Scientist: The target is the phosphate regulon transcriptional regulatory protein PhoB, from Bacillota: MVRIEAVLRRTASRCGKLTFTGLTIKPAKGEAQVDGAPLELTNFEFRLLHMFMQHPGQILSRTQILDTIYENNEKAVTERTIDVHIKNLREKIKEKTPKDYIQTVRGMGYKFAAN

The starting nanobody, numbered sequentially along its chain, is: QVQLQESGGGLVQAGGSLRLSCAASGTKFYPYRMGWYRQAPGKEREFVAAIVWDGRESYADSVKGRFTISRDNAKNTVYLQMNSLKPEDTAVYYCAVYIRDRETGDSEWYWGQGTQVTVSS

Predicted starting complex, target first:
Amino acid sequence: MVRIEAVLRRTASRCGKLTFTGLTIKPAKGEAQVDGAPLELTNFEFRLLHMFMQHPGQILSRTQILDTIYENNEKAVTERTIDVHIKNLREKIKEKTPKDYIQTVRGMGYKFAAN
Amino acid sequence: QVQLQESGGGLVQAGGSLRLSCAASGTKFYPYRMGWYRQAPGKEREFVAAIVWDGRESYADSVKGRFTISRDNAKNTVYLQMNSLKPEDTAVYYCAVYIRDRETGDSEWYWGQGTQVTVSS
């Protein structure tokens, strides 16, 4: 039973796909694209994008973002600031599409919303 | 300043074909990426197709195999050949281009005014 569930979860993750208004990721493969074009993301940028797409419309503080991405607080020794990583992710998206997916909510954090 | 002019829209019966054109002017840089987006009444604008300056193409799943994008860098013009048209392809089609100004470091998206495509059954 446990082996079957683990295999099914891994298989579903490998076939899993999240799509939001022209933006698509395949978490099991670490692949991302927008408007049909591949996004060349770092591992951390991909994890940020994946996290945002799982919480559409929710304002996430920097602390919530970090807690979600790093389950065991492993990031303390390798962290850059969240703002820099999000800026880099947004610039890579801007090269492929005029759509703005990750929005700054001043004084509160960031929100994933397509316009 | 950059200006985009679309043309080639119109009314066509289902199964028919149209060819859209979009010419970019007011810039000395090749657009890095040129593409087509469409918006039907009451719906959000959606991606249709895009082509990079080096010829790499991308398409929305809904148009793959029916639409072909191309560009003429000498004329700063992008084309969309639309075959096997369906009523659900009815929309205003917008040209969009991403231009990198390598002298100033500025990069921006520019939009055309749109051209209507209507596919009757």

All structures and binding effects here are computed predictions, presumably reasonable but not measured.

Would the nanobody mutation Y98->K in CDR3 disrupt binding?

Colleague: Yes, binding is predicted to suffer badly. The tyrosine lies against the target's helical K94 and E95, and with lysine no reliable pose emerges. A flexible, charged chain probably cannot replace that flat ring. The starting design remains the incumbent, the best so far.

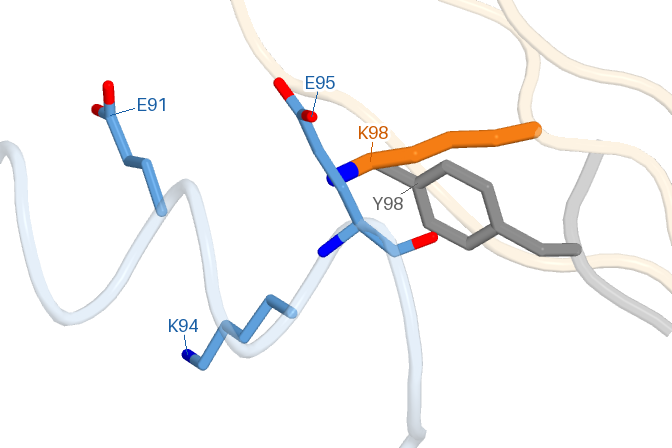
Y98->K beside target E91, K94 and E95, with the old side chain gray, the new one orange and target residues blue. Dashes in these pictures mark polar contacts in a single prediction; the text counts only contacts that most of the models share.

Scientist: Explain what W109->F, also in CDR3, does to binding.

Colleague: It severely impairs predicted binding. The tryptophan hydrogen-bonds to the backbone of target K94 and T97 and rests on K96, T97 and P98. Phenylalanine yields no convincing complex, perhaps because its smaller ring covers too little of that stretch.

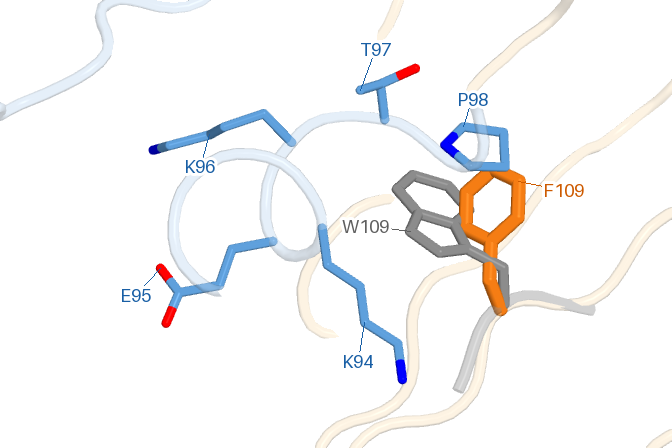
W109->F overlaid on the earlier pose, with target residues K94 through P98.

Scientist: Do K28->G and Y32->L in CDR1 confer improved recognition?

Colleague: Yes, predicted recognition improves, and this becomes the incumbent. Neither position touches the target steadily, before or after. The nanobody's R33 trades backbone hydrogen bonds with target D35 and K96 for one with E95, and sits near K96's like charge. Its R100 loses a salt bridge to E95. These shifts don't explain the gain, and neither mutation can be credited alone.

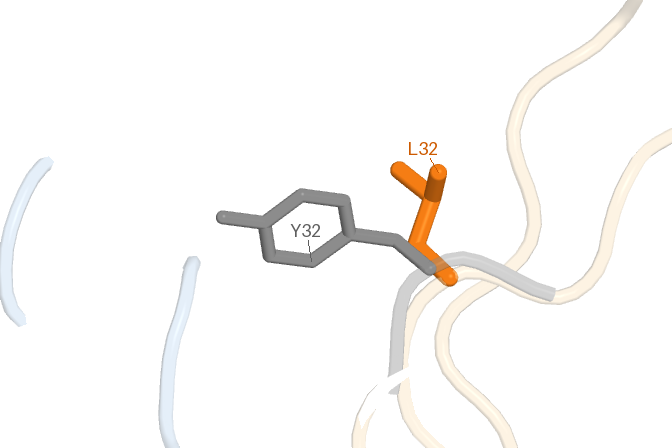
Y32->L, with no target residue near enough to draw.

Scientist: Does Y98->V reduce binding?

Colleague: Yes, it reduces predicted binding sharply, so the tyrosine stays. Its contacts with target K94 and E95 give way to an uncertain pose. Valine is hydrophobic, but probably too short to span those residues.

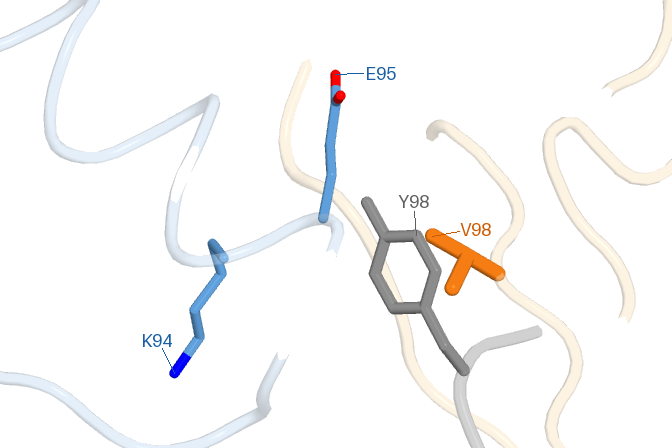
Y98->V beside target K94 and E95.

Scientist: In what direction, if any, would R33->W in CDR1 and S107->W in CDR3 move binding?

Colleague: Far downward, by prediction. The arginine bonds to target E95's backbone and leans on K96, while the serine only grazes K94. With both tryptophans, the nanobody has no dependable placement. Lost hydrogen bonding or added bulk could be responsible, and the pair is dropped.

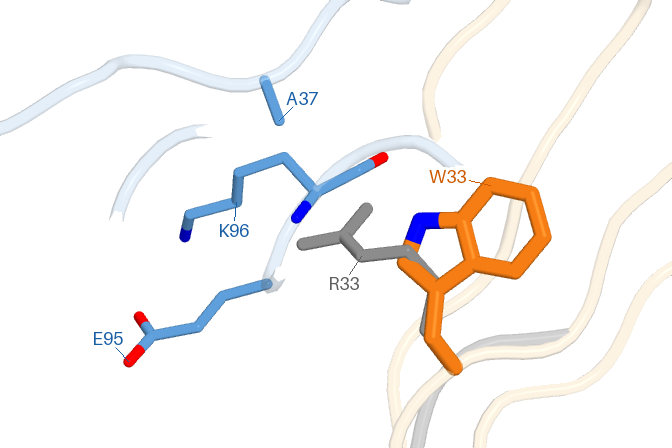
R33->W overlaid on the earlier pose, near target A37, E95 and K96.

Scientist: Would R33->G, with A96->S and S107->G in CDR3, disrupt binding?

Colleague: Yes, the disruption is expected to be severe, with no credible pose. The nanobody's A96 only brushes target P98, and its S107 hardly meets K94. Removing the arginine that reaches target E95 and K96 is the likeliest cause, though this round cannot isolate it.

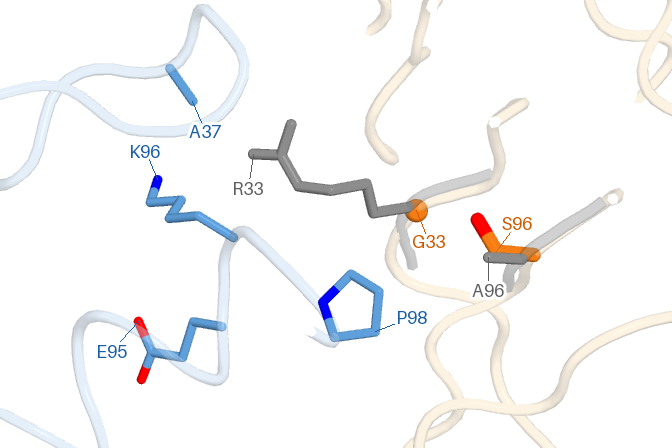
R33->G and A96->S overlaid on the earlier pose, near target A37, E95, K96 and P98.

Scientist: Explain what W109->Y does to binding.

Colleague: It greatly impairs modelled binding. Tyrosine keeps the hydrogen bonds to the backbone of target K94 and T97, but its packing shifts from K96 to K94. The nanobody's R33 switches its backbone bond from target E95 to K96, and its R56 comes near K96's like charge. Since phenylalanine also fares badly, tryptophan's broad double ring seems to matter, and it stays.

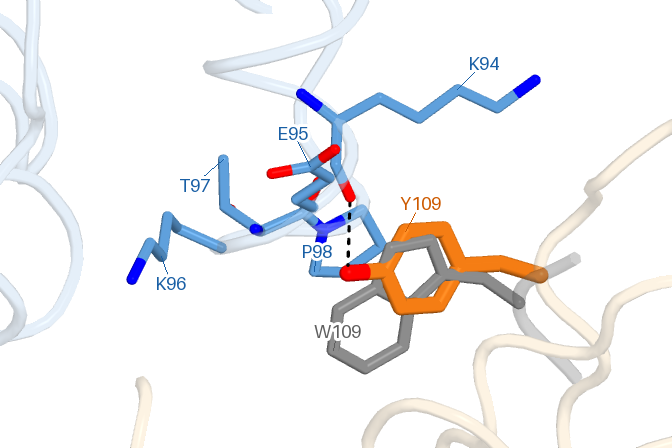
W109->Y beside target residues K94 through P98.

Scientist: Do R33->Y and Y98->P confer improved recognition?

Colleague: No, predicted recognition is much worse, and no clear pose remains. Both original side chains contact the target's K94 to K96 segment. Proline also removes a backbone NH and may distort the start of CDR3, but either mutation could do the damage.

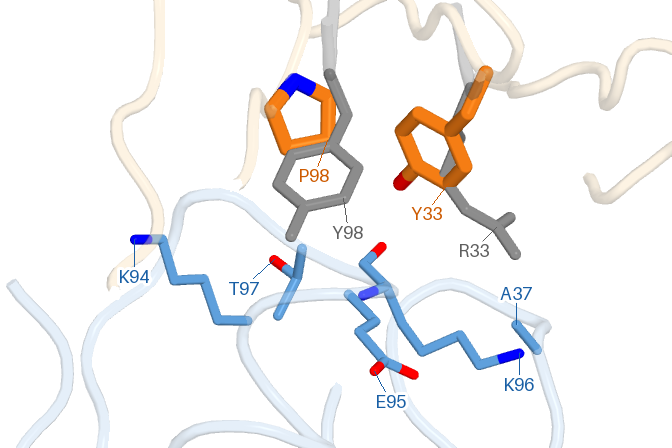
R33->Y and Y98->P overlaid on the earlier pose, near target A37 and K94 through T97.

Scientist: Do Y98->N and S107->D reduce binding?

Colleague: Yes, the computed loss is large, with no trustworthy pose. Aspartate might seem suited to the nearby target K94, but any benefit is outweighed, plausibly because small, polar asparagine cannot cover K94 and E95 as tyrosine does.

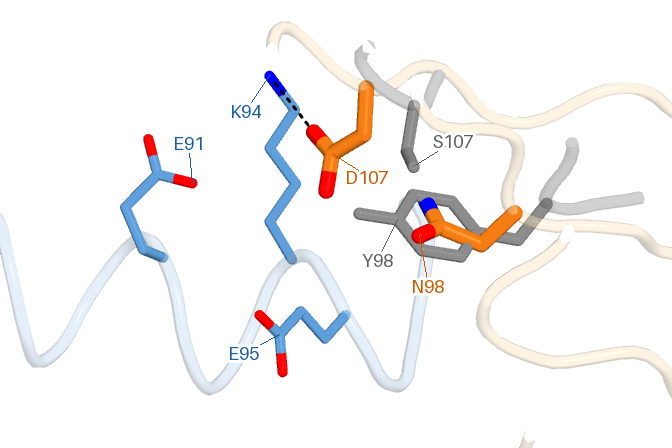
Y98->N and S107->D near target E91, K94 and E95.

Scientist: Which way, if any, would W53->R in CDR2 move binding?

Colleague: Upward in the prediction, giving a new incumbent. Neither residue has a lasting target contact, and the nanobody's R33 loses its bond to target E95's backbone. The contacts offer no reason for the improvement.

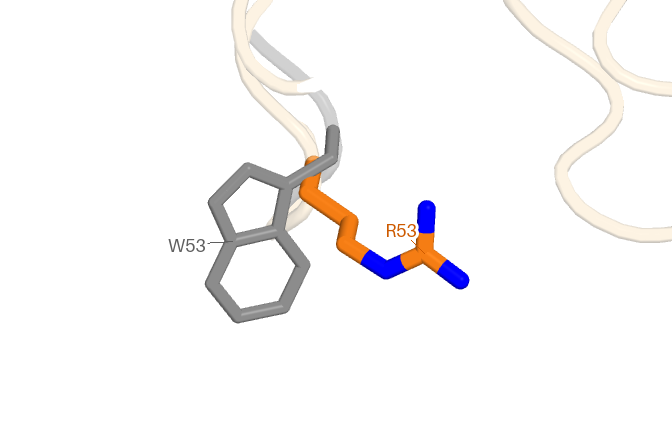
W53->R, with no target residue within drawing range.

Scientist: Would Y98->L disrupt binding?

Colleague: Yes, predicted binding weakens, though less drastically than with valine or lysine. Leucine still meets target E95 but loses K94. It apparently supplies only part of the ring's surface, so tyrosine is retained.

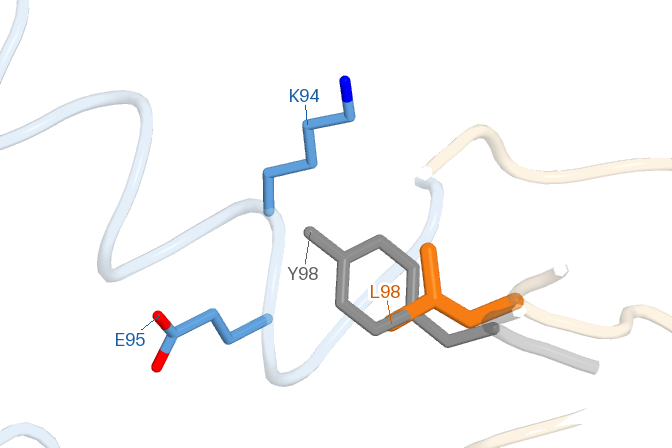
Y98->L beside target K94 and E95.

Scientist: Explain what S58->N in CDR2, with Y98->F and D106->K in CDR3, does to binding.

Colleague: They leave predicted binding about the same, so the incumbent stands. Asparagine moves a hydrogen bond from target D35's backbone to G36's and extends the packing to A37. Position 106 has no steady contact either way. Phenylalanine keeps both target K94 and E95, suggesting that the ring matters more than tyrosine's hydroxyl.

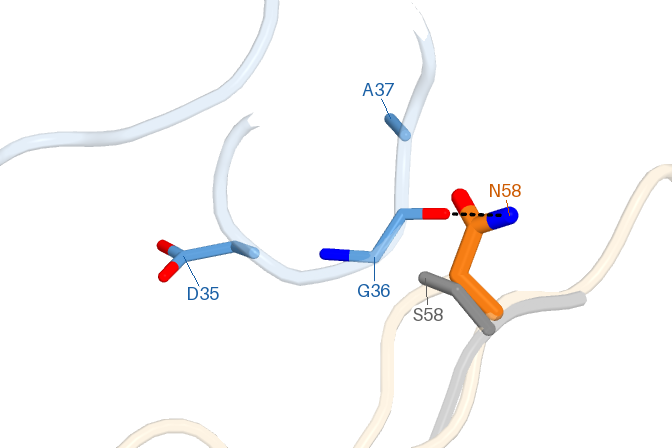
S58->N beside target D35, G36 and A37.

Scientist: Do S58->T, A96->G and S107->M confer improved recognition?

Colleague: No, modelled recognition falls steeply and the pose becomes uncertain. In the incumbent, S58 bonds to target D35's backbone, A96 skims target P98, and S107's backbone now bonds to target K94. Threonine's branch might crowd the target loop, or glycine might loosen CDR3, but the effects are inseparable.

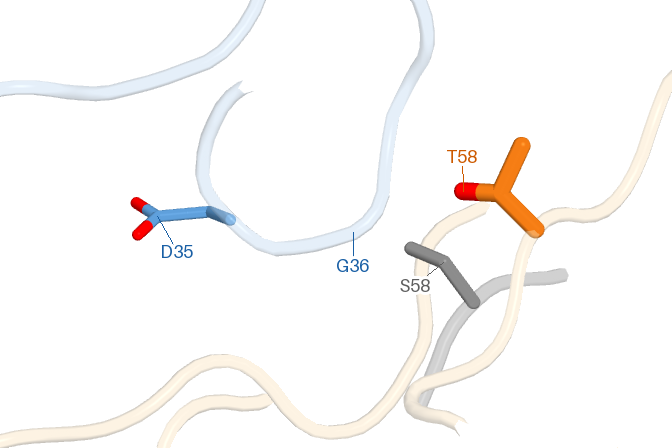
S58->T beside target D35 and G36.

Scientist: Does S58->N alone reduce binding?

Colleague: No, predicted binding holds. Again the hydrogen bond moves from target D35 to G36, and A37 joins the contact. This looks like an even trade along the loop's backbone, and the incumbent keeps its serine.

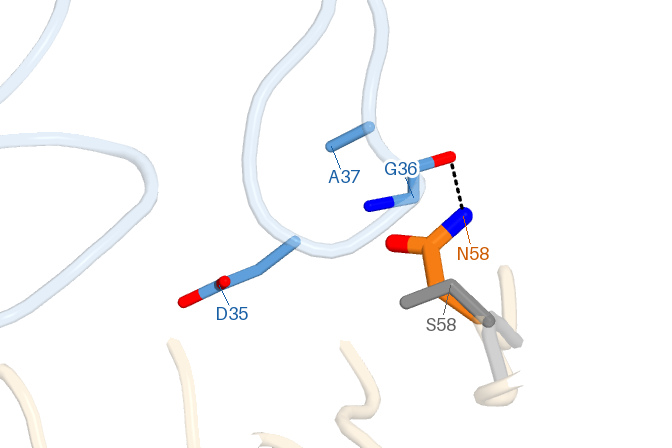
S58->N alone, beside target D35, G36 and A37.

Scientist: In what direction, if any, would S58->N move binding together with V52->D in CDR2 and E103->R in CDR3?

Colleague: Upward, as modelled, and all three enter the incumbent. Asparagine makes the same contacts with target G36 and A37, while positions 52 and 103 have no consistent partner before or after. Since S58->N alone is neutral, the gain presumably needs one or both charge changes, though the contacts don't show why.

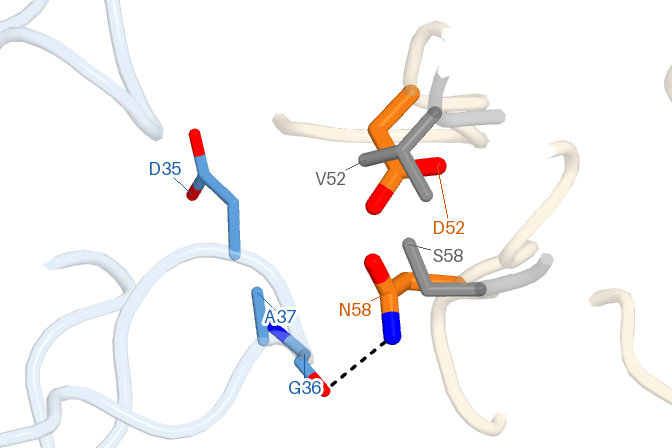
S58->N and V52->D, with target D35, G36 and A37.

Scientist: Would G28->F in CDR1 and R56->T in CDR2 disrupt binding?

Colleague: No, predicted binding looks undisturbed. Neither old nor new residues engage the target steadily, which probably explains the tolerance. Neither mutation is kept.

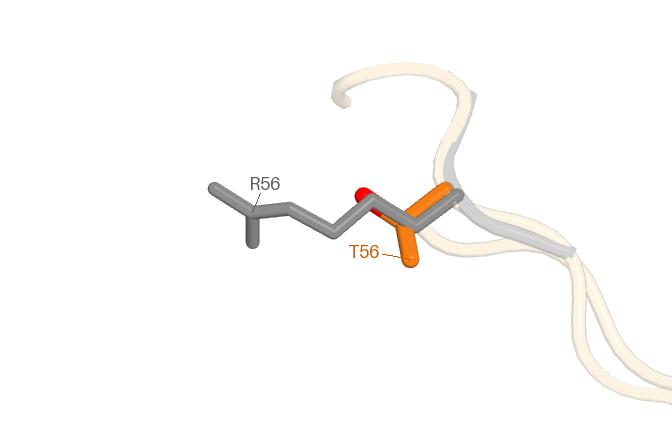
R56->T, with no target residue close enough to show.

Scientist: Explain what S107->R does to binding.

Colleague: It leaves computed binding essentially unchanged. The hydrogen bond to target K94 comes from this position's backbone, so arginine makes it just as serine does. The incumbent stands.

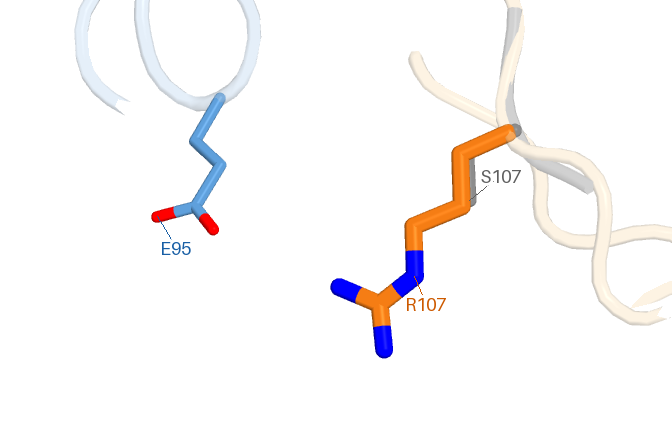
S107->R near target E95.

Scientist: Do R33->N, Y98->M and W109->Y confer improved recognition?

Colleague: No, predicted recognition is far worse, and the nanobody adopts a different pose. The three positions leave the target's K94 to P98 stretch. Asparagine now bonds to target Q54's backbone, methionine meets L18, and tyrosine lies on F20 and P56. Replacing three anchors together probably leaves too little to hold the original site.

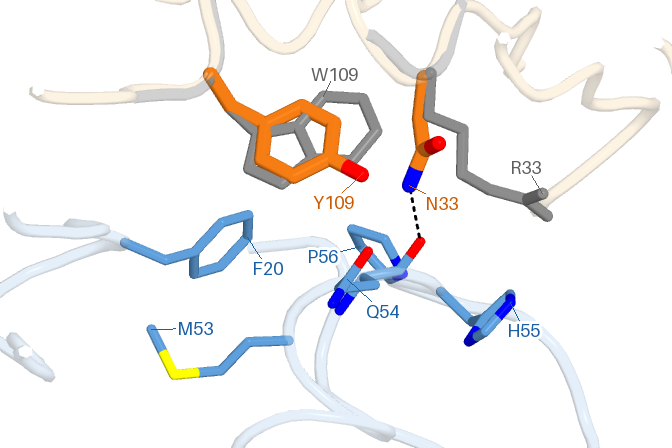
W109->Y and R33->N with the binders superposed, near target F20 and M53 through P56.

Scientist: Which design comes out best overall?

Colleague: The one carrying K28->G, Y32->L, V52->D, W53->R, S58->N and E103->R. It is predicted to bind far better than the start, with a confidently modelled interface: QVQLQESGGGLVQAGGSLRLSCAASGTGFYPLRMGWYRQAPGKEREFVAAIDRDGRENYADSVKGRFTISRDNAKNTVYLQMNSLKPEDTAVYYCAVYIRDRRTGDSEWYWGQGTQVTVSS

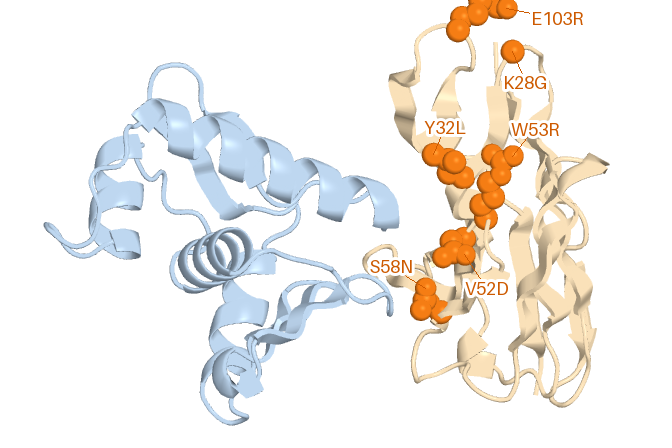
The final complex, with the target pale blue, the nanobody pale orange and side chains that differ from the start as orange spheres.

Scientist: What does this target want from a binder?

Colleague: The predictions favor aromatic cover over the target's helix end and following loop, K94 to P98. That means tryptophan at nanobody position 109, and tyrosine or probably phenylalanine at 98. They favor keeping R33 against target K96 despite the like charge, although it is never replaced alone.

Around these, the nanobody's E108 forms a salt bridge with target K94, and framework residues Y37, F47 and W111 cover target D35 and P98, with Y37 hydrogen-bonding to D35. None of those is varied. Nanobody position 58 accepts serine or asparagine for bonding to the target loop's backbone, and 107 accepts serine or arginine.

The predicted gains come from rounds that change loop positions outside steady contact while preserving the anchors. The things to avoid are a smaller ring at 109, a nonaromatic residue at 98, and replacing several anchors at once.